Mutating an antibody Fv against a Massilia cold-shock protein

Our target is a cold-shock protein from Massilia: MSAKKAILSRITPDGLGYLVDKRSHEIFHFTFDKIPNYRGESTEQLGLVKGDDVSYESDDDGQVTKVIIPIRSSKKMFAW

Our starting Fv, numbered sequentially along each chain, is: VH: QVQLVQSGAEVKKPGSSVKVSCKASGYTFTRYYINWVRQAPGQGLEWMGRVYSKDGGTDYAEKFKKRVTITADKSTSTAYMELSSLRSEDTAVYYCARSSRSGFNFLYWGQGTLVTVSS VL: EIVLTQSPDFQSVTPKEKVTITCSANSAIYDVYWYQQKPDQSPKLWVHGSLLPGSGVPSRFSGSGSGTDFTLTINSLEAEDAATYYCHHGETTPPTFGGGTKVEIK

The site centres on the target strand from H25 to H29. Other strands contribute residues including I7, R10, Y18 and V20, while loops supply S24, K50 and D60 through Q63. Every structure and binding outcome here is computed, and none has been tested by experiment. Binder residues carry the prefix VH or VL, and each variant is compared with the best design so far, the incumbent.

1. We begin with VH G103->P/VH N105->G/VL Y33->G. In CDR-H3, VH G103 has no steady contact, while VH N105 hydrogen-bonds to the target H25 backbone. VH N105 and VL Y33 both rest against target I27. The mutations appear to impair predicted binding severely, and no reliable pose emerges. Two glycines may leave I27 uncovered, though the proline could also distort the loop.

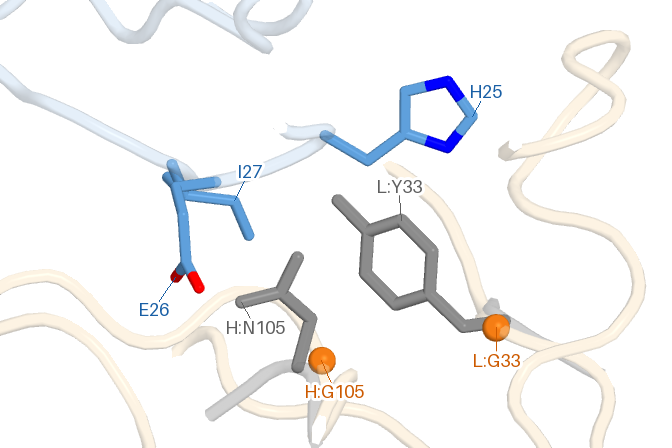
VH N105->G/VL Y33->G overlaid on the incumbent's pose near target H25, E26 and I27, with old side chains gray, new ones orange and target residues blue. In every panel, a dashed line is a polar contact in that particular model; the text follows the consensus of the predictions, so the two can differ.

2. Next comes VH K54->D/VH R98->N/VH S100->R. VH K54 and R98 form salt bridges with target D61 and E26, respectively, and VH S100 hydrogen-bonds to the target I27 backbone. Built from the incumbent, this variant is predicted to be much the weaker binder. Its placement is uncertain, but removing both positive partners and putting aspartate near D61 plausibly spoils the charge match.

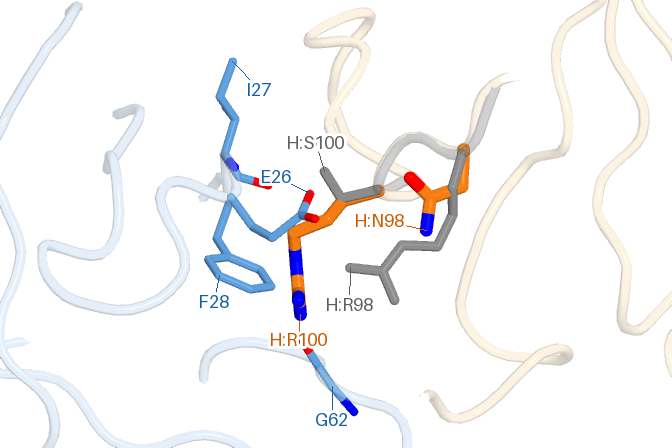
VH S100->R/VH R98->N overlaid on the incumbent's pose near target E26, I27 and F28.

3. Consider VH Y32->S/VH K54->G/VH S100->R. VH Y32 grazes target E26, VH K54 pairs with target D61, and VH S100 bonds to the target I27 backbone. Should these mutations be made, recognition is expected to deteriorate. The model settles on no clear arrangement. Glycine cannot replace the salt bridge, and arginine may be too long for the serine's place.

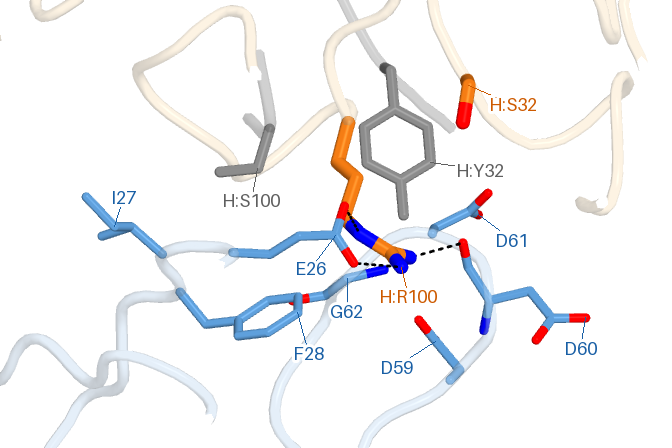
VH S100->R/VH Y32->S with target E26 to F28 and D59 to G62.

4. Now take VH R31->N/VL Y30->H/VL E91->Q. VH R31 bonds to the target D60 backbone and lies against D61. VL Y30 and E91 pack against target R10, and the tyrosine also hydrogen-bonds with target I11 and K50. Following these mutations, the modelled complex is less stable, with no dependable pose. A smaller ring and a neutralized acid may suit R10 less well.

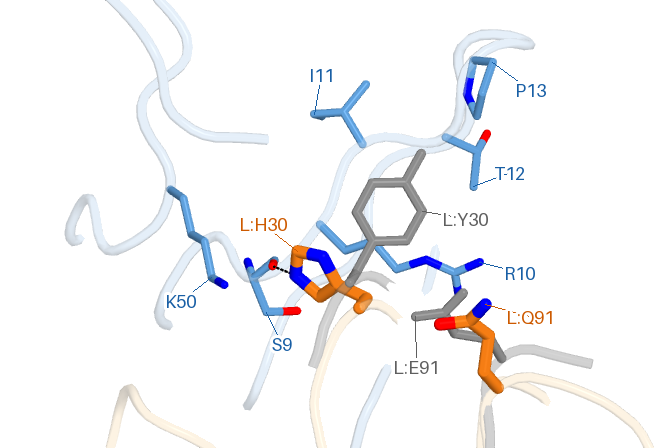
VL Y30->H/VL E91->Q with target S9 to P13 and K50.

5. We turn to VH K54->P/VH L107->M/VL D31->F. VH K54 and VL D31 form salt bridges with target D61 and K50, respectively, while VH L107 lies against target H25 and E26. This combination appears to weaken predicted binding greatly. Its contacts cannot be read with confidence, but losing charge pairs on both flanks is a likely cost.

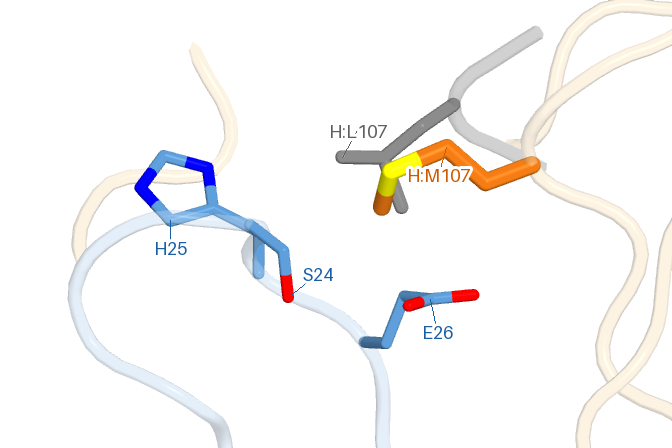
VH L107->M with target S24, H25 and E26.

6. The mutations VL Y30->N/VL D31->T/VL G54->K all fall in the light chain. VL Y30 contacts target R10, I11 and K50, VL D31 pairs with that lysine, and VL G54 skims target H25. Against the incumbent, this variant is computed to bind far more weakly and docks ambiguously. Shedding a ring and an acid while adding a lysine probably suits this basic patch poorly.

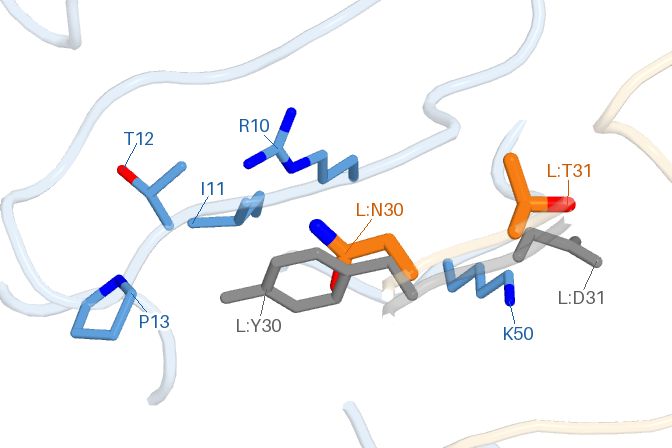
VL Y30->N/VL D31->T overlaid on the incumbent's pose near target R10 to P13 and K50.

7. Here we have VH L107->F/VL Y33->R/VL L51->D. VH L107 covers target H25 and E26, VL Y33 meets target I27, and VL L51 touches target I7, S9 and K50. With these mutations, recognition is predicted to deteriorate sharply. No trustworthy pose results, perhaps because charged groups now face two nonpolar isoleucines.

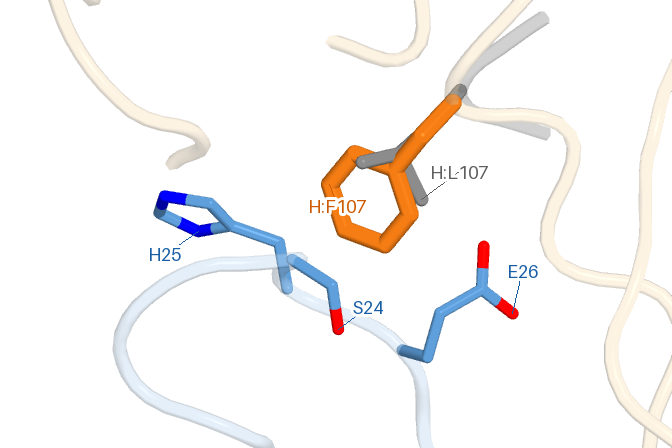
VH L107->F with target S24, H25 and E26.

8. Our next variant is VH L107->D/VH Y108->V/VL Y33->E. VH L107 packs against target H25 and E26, VH Y108 brushes E26, and VL Y33 sits against target I27. Following the mutations, the computed complex is much less stable, and its geometry is unresolved. Aspartate may repel E26, and glutamate is an unlikely partner for I27.

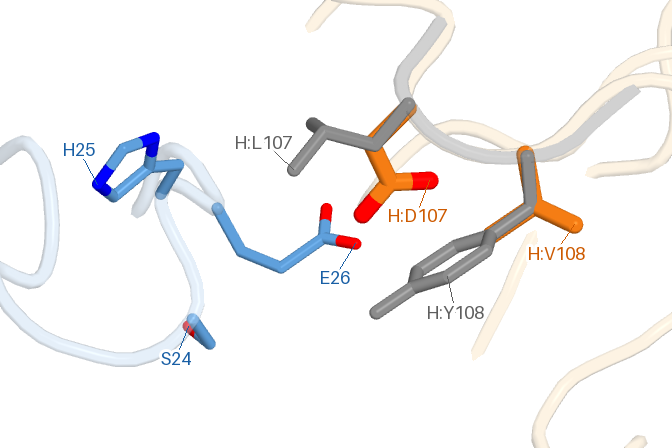
VH L107->D/VH Y108->V overlaid on the incumbent's pose near target S24, H25 and E26.

9. Now consider VH Y108->R/VL S50->E/VL E91->Y. VH Y108 and VL S50 only lightly touch target E26 and K50, respectively, while VL E91 lies against target R10. The set appears to impair modelled binding heavily, leaving no convincing pose. The new charges look complementary, and the known contacts do not explain the result.

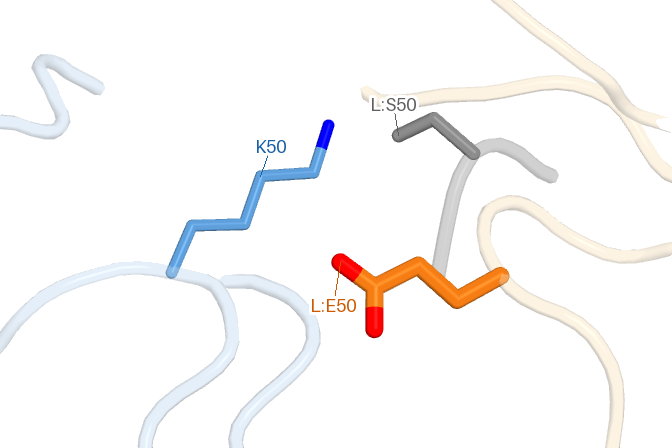
VL S50->E overlaid on the incumbent's pose near target K50.

10. Next is VH S102->A/VH N105->L/VL L51->I. VH S102 packs along target I27 to H29, hydrogen-bonding to the histidine's backbone and side chain. VH N105 bonds to the target H25 backbone and touches I27, while VL L51 meets target I7, S9 and K50. Built from the incumbent, this variant is predicted to be much the stronger binder, and it takes over.

VH A102 keeps the serine's packing and adds target Y18. VH L105 stays against I27, and VL I51 retains the same neighbours. The hydrogen bonds from VH 102 and 105 disappear, as do those of VL Y30. Meanwhile VH Y32 and S100 settle against target E26, and VH R31 reaches target G62. A methyl group may suit this aromatic patch better than a hydroxyl, which is costly to strip of water, but no mutation is tested alone.

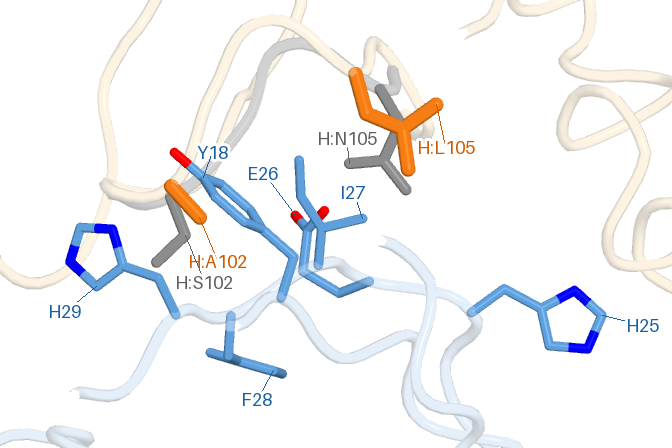
VH S102->A/VH N105->L with target Y18 and H25 to H29.

11. On this new incumbent we make VH S100->D/VH L105->Q/VL Y30->G. VH S100 touches target E26 and bonds to the I27 backbone, VH L105 packs against I27, and VL Y30 against target R10. Should these mutations be made, predicted recognition falls steeply. The pose is indeterminate, but an acid beside E26 and a missing ring beside R10 are both plausible penalties.

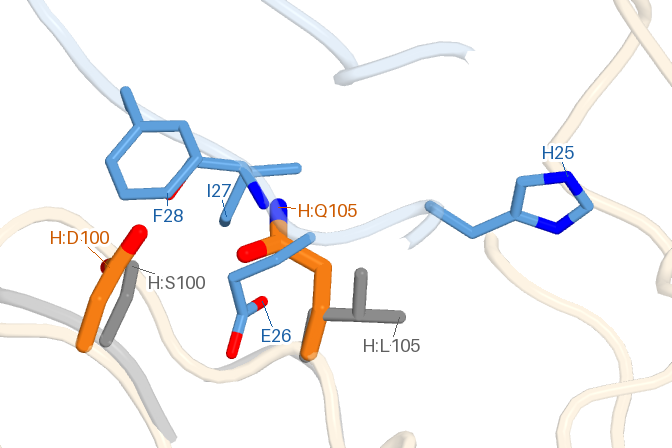
VH S100->D/VH L105->Q overlaid on the incumbent's pose near target H25 to F28.

12. We move to VH Y32->R/VH K54->T/VH S99->N. VH Y32 rests on target E26, which VH S99 just reaches, and VH K54 pairs with target D61. Following these mutations, the complex is expected to be far less stable. The Fv cannot be placed reliably. Losing the D61 salt bridge may contribute, as in the earlier variants that replace this lysine.

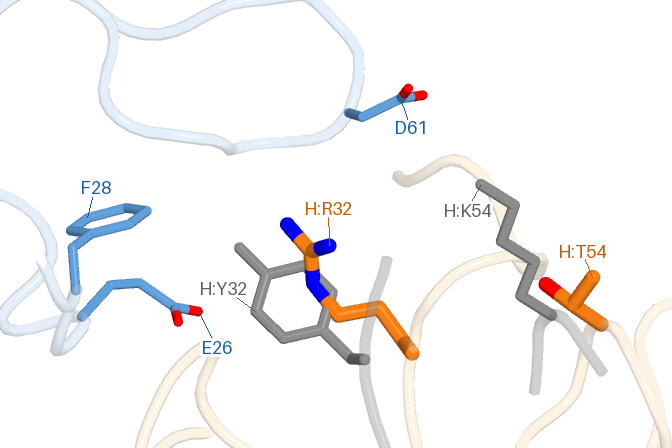
VH Y32->R/VH K54->T with target E26, F28 and D61.

13. Within CDR-H3, take VH S100->N/VH R101->H/VH L105->Q. VH S100 contacts target E26 and the I27 backbone, VH R101 forms a salt bridge and a backbone hydrogen bond with target D61, and VH L105 meets target I27. These mutations appear to damage predicted binding badly, and the pose is unclear. Histidine, shorter and mostly neutral, may fail to engage D61, while asparagine may crowd the strand.

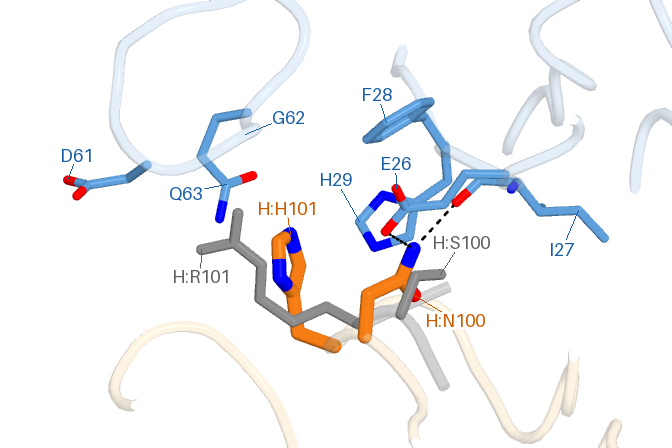
VH R101->H/VH S100->N with target E26 to H29 and D61 to Q63.

14. Now we make VH R31->N/VH G103->E/VH L105->K. VH R31 bonds to the target D60 backbone and touches D61 and G62. VH G103 grazes target I27, against which VH L105 packs. Relative to the incumbent, this variant is computed to be the stronger binder, so all three mutations are carried forward.

VH E103 forms a salt bridge with target R10 and packs on I27. VH K105 keeps its I27 contact and restores a hydrogen bond to the target H25 backbone. Both long side chains can lay their carbons against the isoleucine while their charged tips reach polar partners. That may outweigh losing the salt bridges of VH R101 and VL D31, and the contact of VL H48 with target V20. VH N31 holds D60 and D61 but lets go of G62. It also features in variant 4, which fares worse, so its own contribution is unclear.

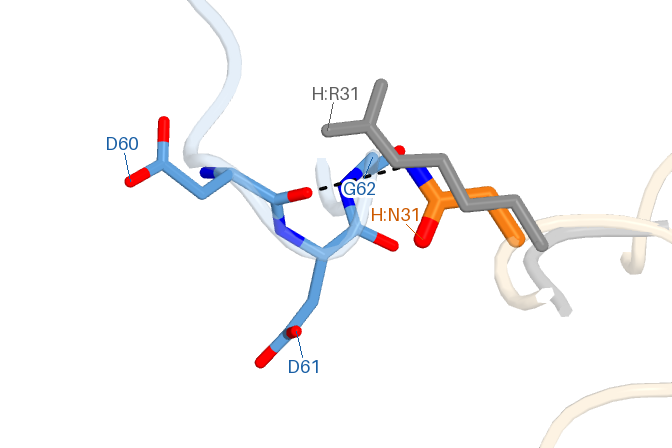
VH R31->N with target D60, D61 and G62.

15. Consider VH R101->I/VH K105->L/VH Y108->W. VH R101 bonds to the target D61 backbone and packs against Q63, VH K105 engages the target H25 backbone and I27, and VH Y108 brushes target S24. Should these mutations be made, recognition is predicted to deteriorate.

VH I101 only skims target H29 and Q63, VH L105 keeps just I27, and VH W108 finds no steady partner. VL H48 gains a bond to the target H25 backbone and takes over the V20 contact from VL L52, while VH S100 adds a bond to target E26. These gains apparently do not offset the lost polar contacts. Leucine at VH 105 is part of an earlier improvement, so it need not be harmful in itself.

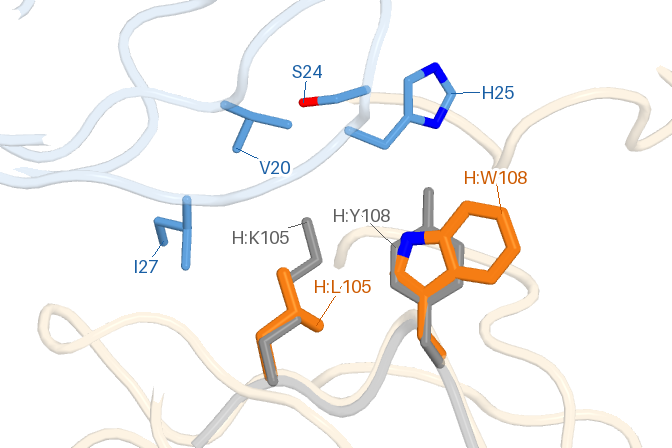
VH K105->L/VH Y108->W with target V20, S24, H25 and I27.

The best design is variant 14, carrying VH R31->N/VH S102->A/VH G103->E/VH N105->K/VL L51->I. It is predicted to bind far better than the start, with moderate confidence in its interface.

Its sequence is: VH: QVQLVQSGAEVKKPGSSVKVSCKASGYTFTNYYINWVRQAPGQGLEWMGRVYSKDGGTDYAEKFKKRVTITADKSTSTAYMELSSLRSEDTAVYYCARSSRAEFKFLYWGQGTLVTVSS VL: EIVLTQSPDFQSVTPKEKVTITCSANSAIYDVYWYQQKPDQSPKLWVHGSILPGSGVPSRFSGSGSGTDFTLTINSLEAEDAATYYCHHGETTPPTFGGGTKVEIK

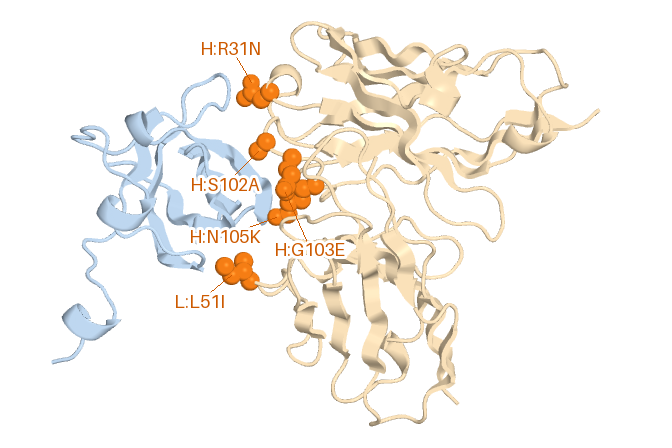
The final complex, with the target pale blue, the binder pale orange and side chains that differ from the start as orange spheres.

So what does this target want? The predictions favor a CDR-H3 fitted along target H25 to H29: serine at VH 100 to bond with the backbone, a small nonpolar residue at VH 102 near target Y18, and leucine at VH 107. At VH 103 and 105, they favor long side chains that cover target I27, with an acidic tip for R10 and a hydrogen-bond donor for the H25 backbone, respectively. Around this core, they favor positive charges at VH 54 and 98 for target D61 and E26, arginine at VH 101, and a donor at VH 31 for the D60 backbone. In the light chain, they favor tyrosine at VL 30 against target R10, and aliphatic residues at VL 51 and 52 near target K50, I7 and V20.

The predictions argue against acids beside target E26 or D61, larger residues at VH 100, and replacing VH K54 or VL Y33. Because every mutation comes with others, these preferences remain inferences from combinations.